# Mutating a minibinder against an Asgard zinc beta-ribbon protein

The target is the PF0610-like rubredoxin-like zinc beta-ribbon domain-containing protein from the Asgard group.

Target sequence: MSDLEEEKTWETRKERLINLLINKGAVIDLRTSLREMEYSNKKTLIHDIKSIAMTLKNKGITLTVYPPRCIACGFIFQQTIQSLKIPSKCPKCREQRIEWPSITIKKRKQK

Starting binder sequence: QNQQNLPIVDVDELMSDFYDLMKPYVESPENAQEVVDDRRRELRDYERASPRERRELLEDVFDEFASYVGEDQEELIRIRRKYLQ

All structures and binding effects described here are computed, not measured.

## D60W

D60, in the binder's helix 3, only grazes target K85. What happens when it becomes tryptophan?

Result: Predicted affinity rises, and this variant becomes the parent sequence. W60 rests against target K43, and binder S67 gains a hydrogen bond to target Q79. The broad indole ring probably suits the hydrocarbon stretch of the lysine side chain.

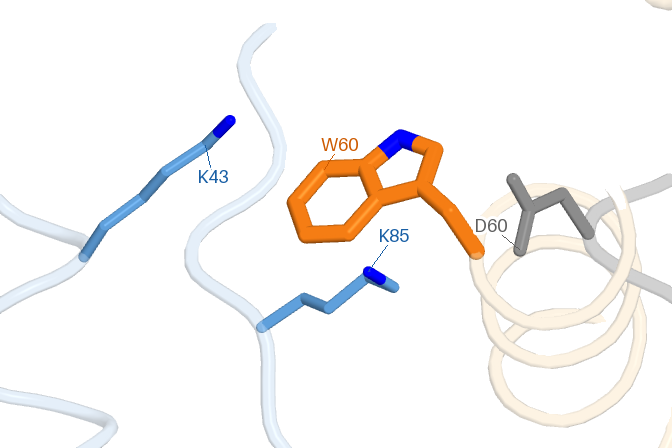
D60W beside target K43 and K85, with the old side chain in gray, the new one in orange and target residues in blue. Here and below, any dashes link polar atoms that lie close in one sampled model; the discussion ignores those that don't recur across predictions.

## V26G, N31D and E64Y

Binder loop residue V26 touches target K92. N31, in helix 2, hydrogen-bonds to that lysine's backbone and contacts target R94, while E64, in helix 3, forms a salt bridge with target K85. How does replacing all three fare?

Result: The variant is predicted to bind far more weakly, with no reliable bound structure. Lost valine packing or the lost salt bridge could be responsible, but the three effects cannot be separated. The parent sequence stays.

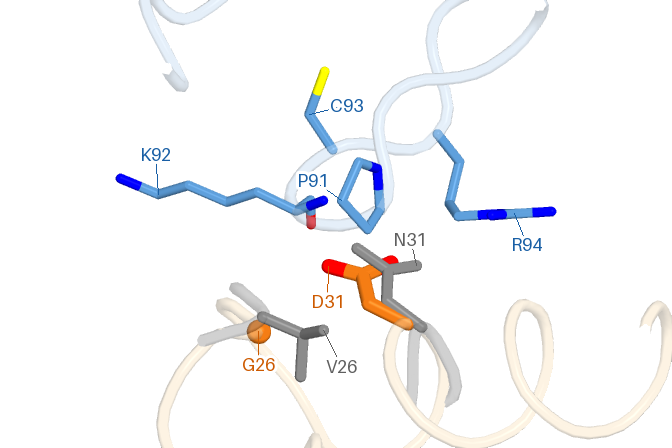
N31D and V26G overlaid on the parent's pose, near target P91, K92, C93 and R94.

## E64R

Binder E64 lies against target K85 and pairs with its charge. What does arginine do here?

Result: Predicted affinity falls sharply, and the mutation is dropped. The binder cannot be placed with confidence, probably because an attraction gives way to repulsion between two positive side chains.

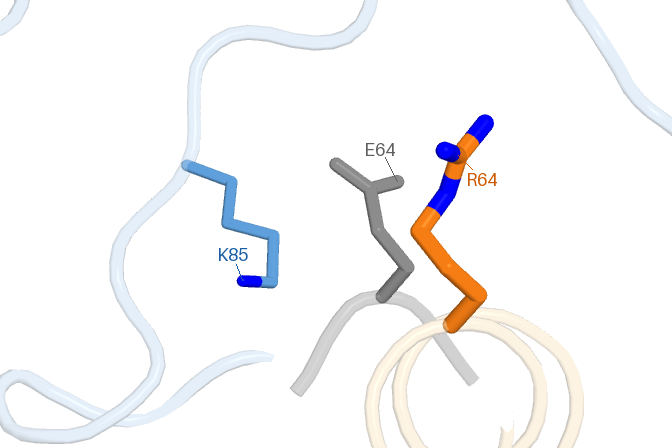
E64R beside target K85.

## N31M, D63L and V69T

Binder N31 contacts target K92 and R94. In helix 3, D63 brushes target Q82, S83 and K85, and V69 just reaches target Q78. How do these three mutations compare with the parent sequence?

Result: They come out far behind in the prediction and are not kept. No dependable complex emerges. Methionine cannot reproduce asparagine's side-chain hydrogen bond, which is one possible cause, though no mutation is isolated.

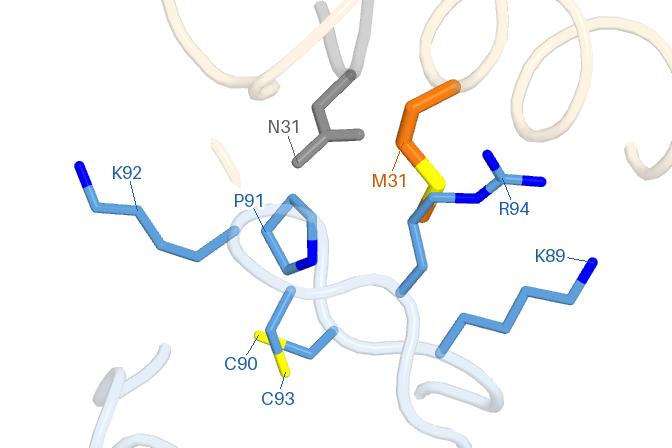
N31M with target residues K89 through R94.

## N31V, E64P and S67A

Binder S67, in helix 3, shares a backbone hydrogen bond with target Q78 and both touches and hydrogen-bonds to target Q79. N31 meets target K92 and R94, and E64 pairs with target K85. What follows from changing them together?

Result: The calculation strongly disfavors the variant and leaves its placement uncertain, so the parent sequence stands. Three polar side chains vanish, and proline may distort helix 3. Any of these could contribute.

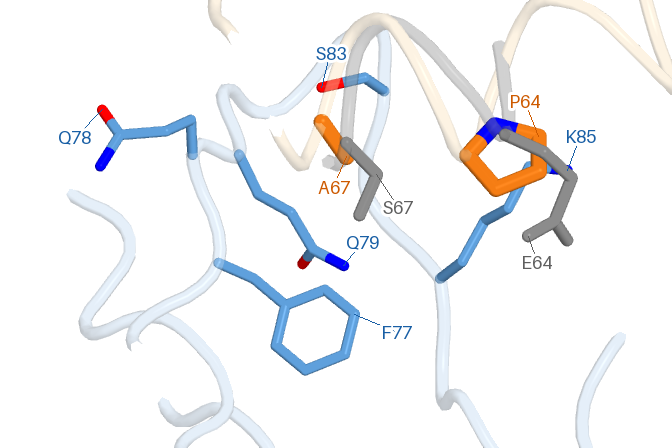
S67A and E64P superimposed on the parent's pose, with target F77, Q78, Q79, S83 and K85.

## S67A

Binder S67 bonds to target Q78 and Q79. What if only its hydroxyl is removed?

Result: Predicted affinity decreases steeply, and the mutation is set aside. There is no trustworthy structure to inspect. Since alanine can still make backbone hydrogen bonds, the likely loss is the hydroxyl's interaction with target Q79.

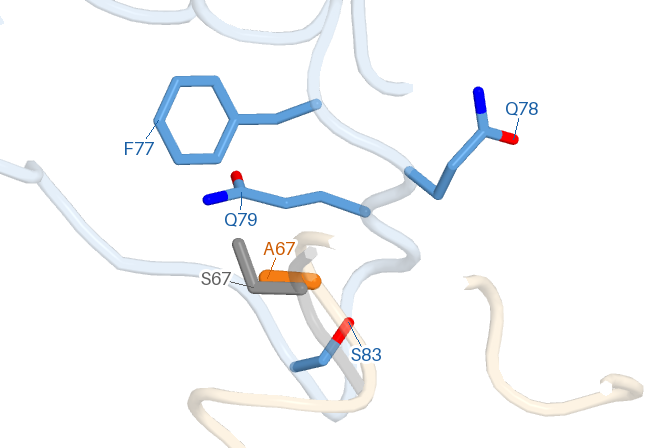
S67A on the parent's pose, near target F77, Q78, Q79 and S83.

## S67F

How does a large aromatic side chain do in place of binder S67, next to target Q78 and Q79?

Result: Much weaker binding is predicted, without a credible docking arrangement, and serine stays. Phenylalanine lacks the hydroxyl, as alanine does, and may also crowd the target loop.

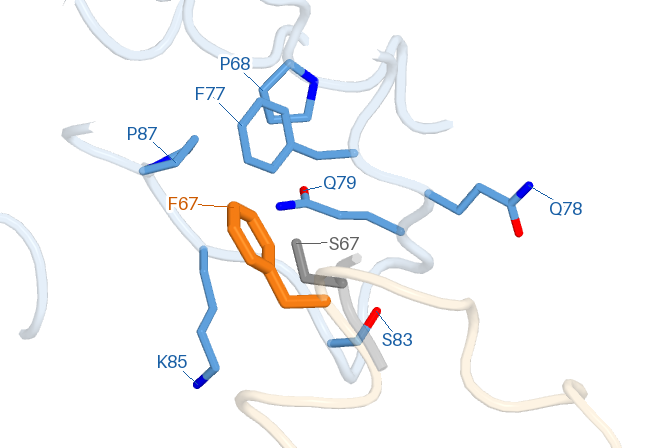
S67F among target P68, F77, Q78, Q79, S83, K85 and P87.

## S67F and E71D

Binder loop residue E71 lightly touches target T80 and Q82. What happens if it is shortened while phenylalanine replaces S67 beside target Q78 and Q79?

Result: The pair lands far behind the parent sequence in the prediction and is discarded, its binding mode unresolved. S67F alone suffices for a loss of this kind, so E71D shows only that it offers no rescue.

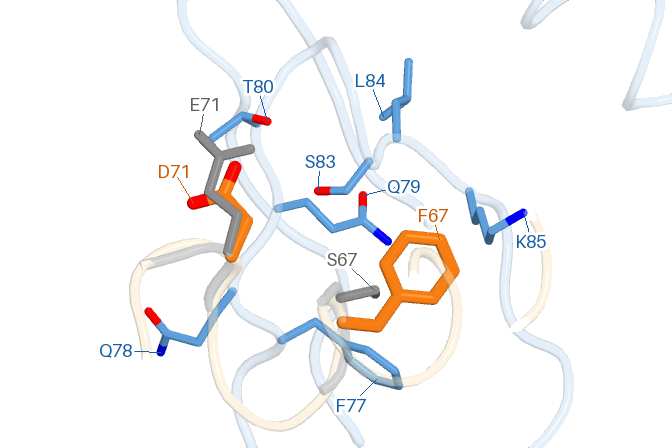
S67F and E71D overlaid on the parent's pose, with target F77 through T80 and S83 through K85.

## D38E and E64H

D38, in the binder's helix 2, forms salt bridges with target K89 and R94, as E64 does with target K85. How do a longer acid at 38 and histidine at 64 perform?

Result: Predicted affinity falls a long way, no convincing complex forms, and neither mutation is retained. Histidine removes the negative charge facing target K85, while the longer glutamate might misalign its salt bridges. Their shares are unknown.

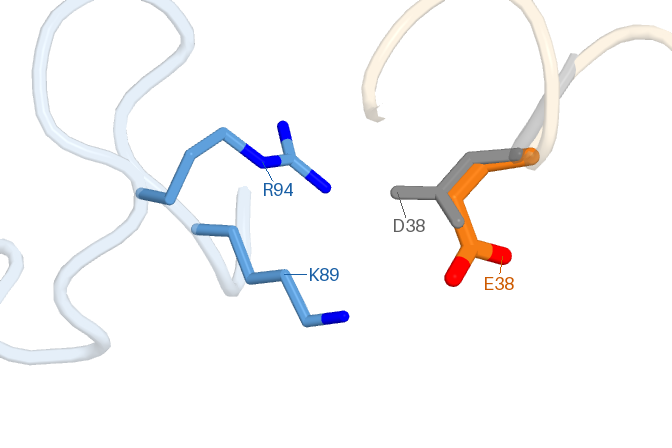
D38E on the parent's pose, beside target K89 and R94.

## V26I

Binder V26 sits in a loop against target K92. What does one extra carbon do?

Result: The variant is heavily disfavored by the calculation, so valine remains. The model cannot settle on a bound position, and the known contacts do not explain so large an effect from so modest a change.

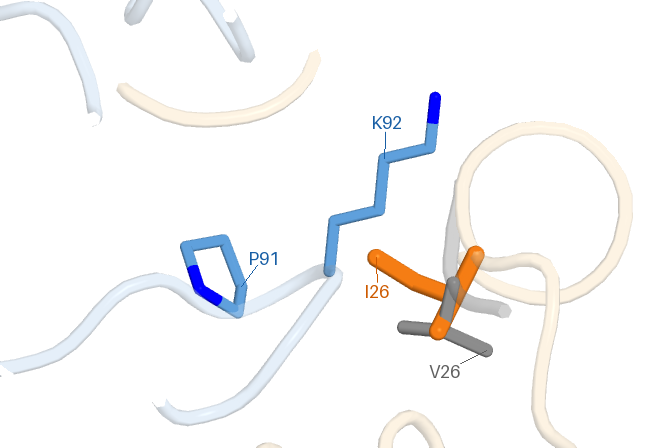
V26I near target P91 and K92.

## Y68H

Y68, in the binder's helix 3, lies against target F77 and P91. How does histidine's ring compare?

Result: This variant is predicted to bind much more weakly and is not adopted. Its contacts are uncertain, but a smaller, more polar ring plausibly covers this hydrophobic patch less well.

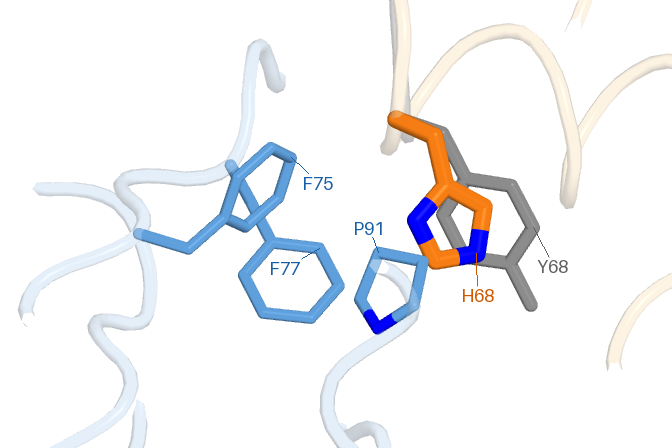
Y68H superimposed on the parent's pose, with target F75, F77 and P91.

## V69K

Binder V69 makes only glancing contact with target Q78. What is the effect of lysine there?

Result: A large decrease in predicted affinity leaves the parent sequence unchanged. No reliable structure shows why. A long, positive side chain may be unwelcome near this lysine-rich target, or may disturb the binder's own packing.

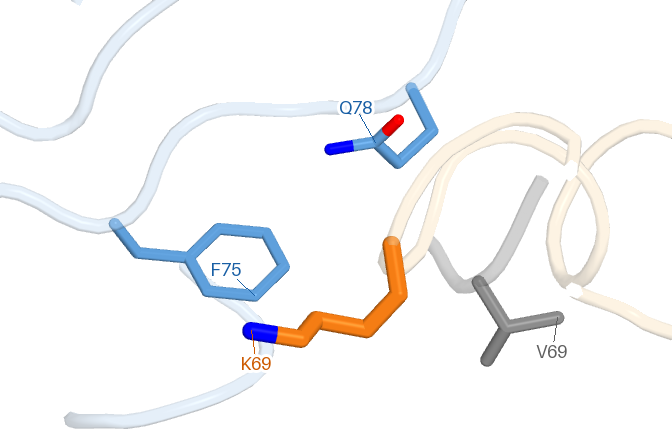
V69K on the parent's pose, near target F75 and Q78.

## E64Q and S67M

Binder E64 pairs with target K85, and S67 bonds to target Q78 and Q79. How do a neutral amide and a flexible hydrophobic chain fare in their places?

Result: They finish far behind in the prediction, lack a well-defined complex and are dropped. Both the charge at 64 and the hydroxyl at 67 are gone, and either loss could matter.

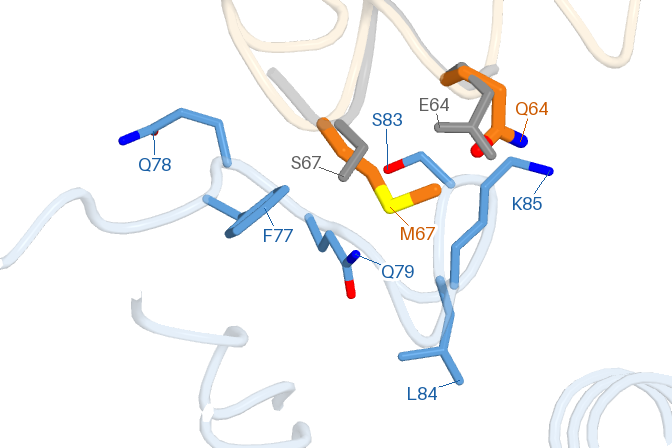
S67M and E64Q overlaid on the parent's pose, with target F77 through Q79 and S83 through K85.

## M22I, N31H and S67D

M22, in the binder's helix 1, skims target P91. N31 contacts target K92 and R94, and S67 contacts target Q78 and Q79. What does this combination do?

Result: Predicted affinity decreases greatly, the bound geometry is uncertain, and the parent sequence is kept. The outcome fits a specific preference for serine at 67, although the other two mutations may contribute.

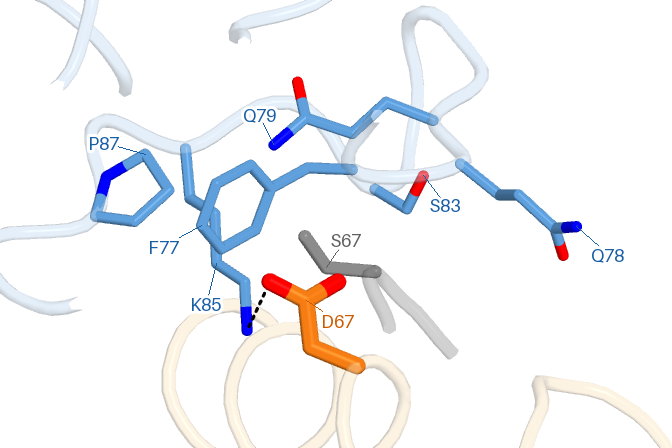
S67D among target F77, Q78, Q79, S83, K85 and P87.

## V35P and E64D

V35, in the binder's helix 2, nestles against target P91 and R94, while E64 reaches target K85. What happens with proline at 35 and a shorter acid at 64?

Result: The calculation strongly disfavors the pair and finds no dependable placement, so neither is carried forward. Proline may disrupt helix 2, and aspartate may fall short of the lysine. This variant cannot distinguish the two.

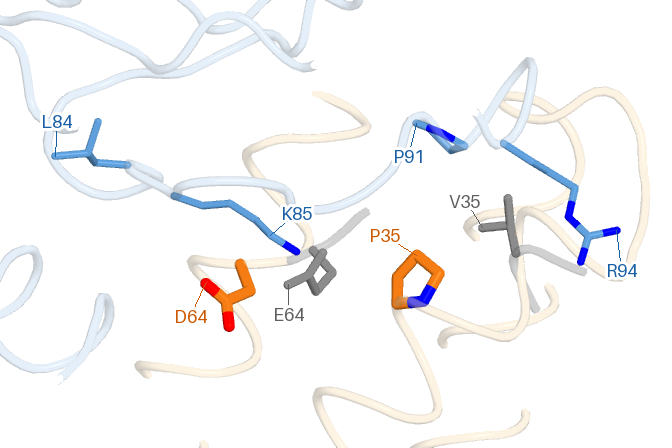
E64D and V35P with target L84, K85, P91 and R94.

## Y25V and E34D

Y25, in the binder's helix 1, has marginal contact with target F75 and K92. E34, in helix 2, lies along target R94 and forms a salt bridge with it. What comes of making both smaller?

Result: The variant is predicted to bind more tightly and becomes the parent sequence, retaining D60W. V25 now sits against target F75, while D34 touches target R94 without the salt bridge in this model. Better hydrophobic contact with the phenylalanine is a plausible reason, but neither mutation is tested alone.

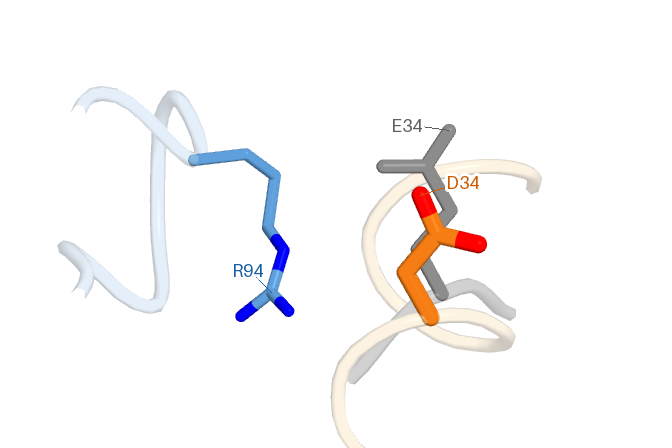
E34D beside target R94.

## Q4E, V69T and E74P

Binder Q4, in a loop, and E74, in helix 4, have no lasting target contact, and V69 only brushes target Q78. How does mutating all three turn out?

Result: Predicted affinity increases, and all three mutations are kept. T69 makes a backbone hydrogen bond to target Q78, while E4 and P74 still have no steady partner. Binder D34 loses its packing against target R94, and binder E71 loses its packing and hydrogen bond with target T80. The new bond may outweigh these losses, though E4 and P74 could act indirectly. V69T also appears in the disfavored variant with N31M and D63L, which suggests that those companions account for that loss.

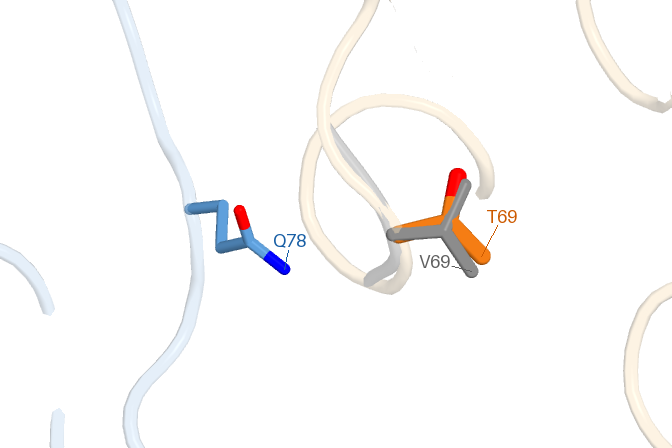
V69T beside target Q78.

## D60W, Y25V, E34D, Q4E, V69T and E74P together

The best design carries these six mutations. It is predicted to bind far more tightly than the starting design, with a confidently modelled interface.

Final binder sequence: QNQENLPIVDVDELMSDFYDLMKPVVESPENAQDVVDDRRRELRDYERASPRERRELLEWVFDEFASYTGEDQPELIRIRRKYLQ

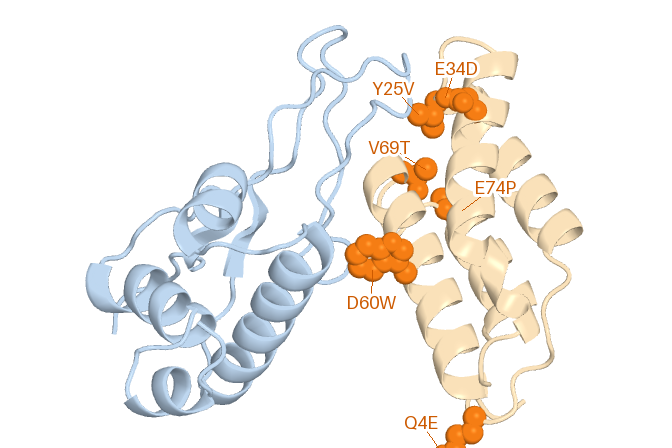
The whole final complex, with the target in pale blue, the binder in pale orange and side chains that differ from the start as orange spheres.

The predictions favor acidic binder residues facing this target's positive charges. In the final model, D34 forms a salt bridge with target R94, D38 with target K89 and R94, D63 with target K50, and E64 with target K85.

They also favor well-fitted hydrophobic side chains: a large aromatic at 60 against target K43 and K85, tyrosine at 68 against target F77 and P91, and compact valines at 25 and 35 against target F75 and P91, respectively. Hydrogen bonds hold the target's loops, with binder E27 and N31 engaging the backbone of target K92, and binder S67 and T69 engaging target Q78.

Single mutations give the clearest guidance. They favor tryptophan at 60, serine at 67, tyrosine at 68 and valine at 26, and argue against positive charge at 64 or 69. Replacing N31 or putting proline into helix 2 or 3 is also disfavored, though that evidence comes only from combined mutations.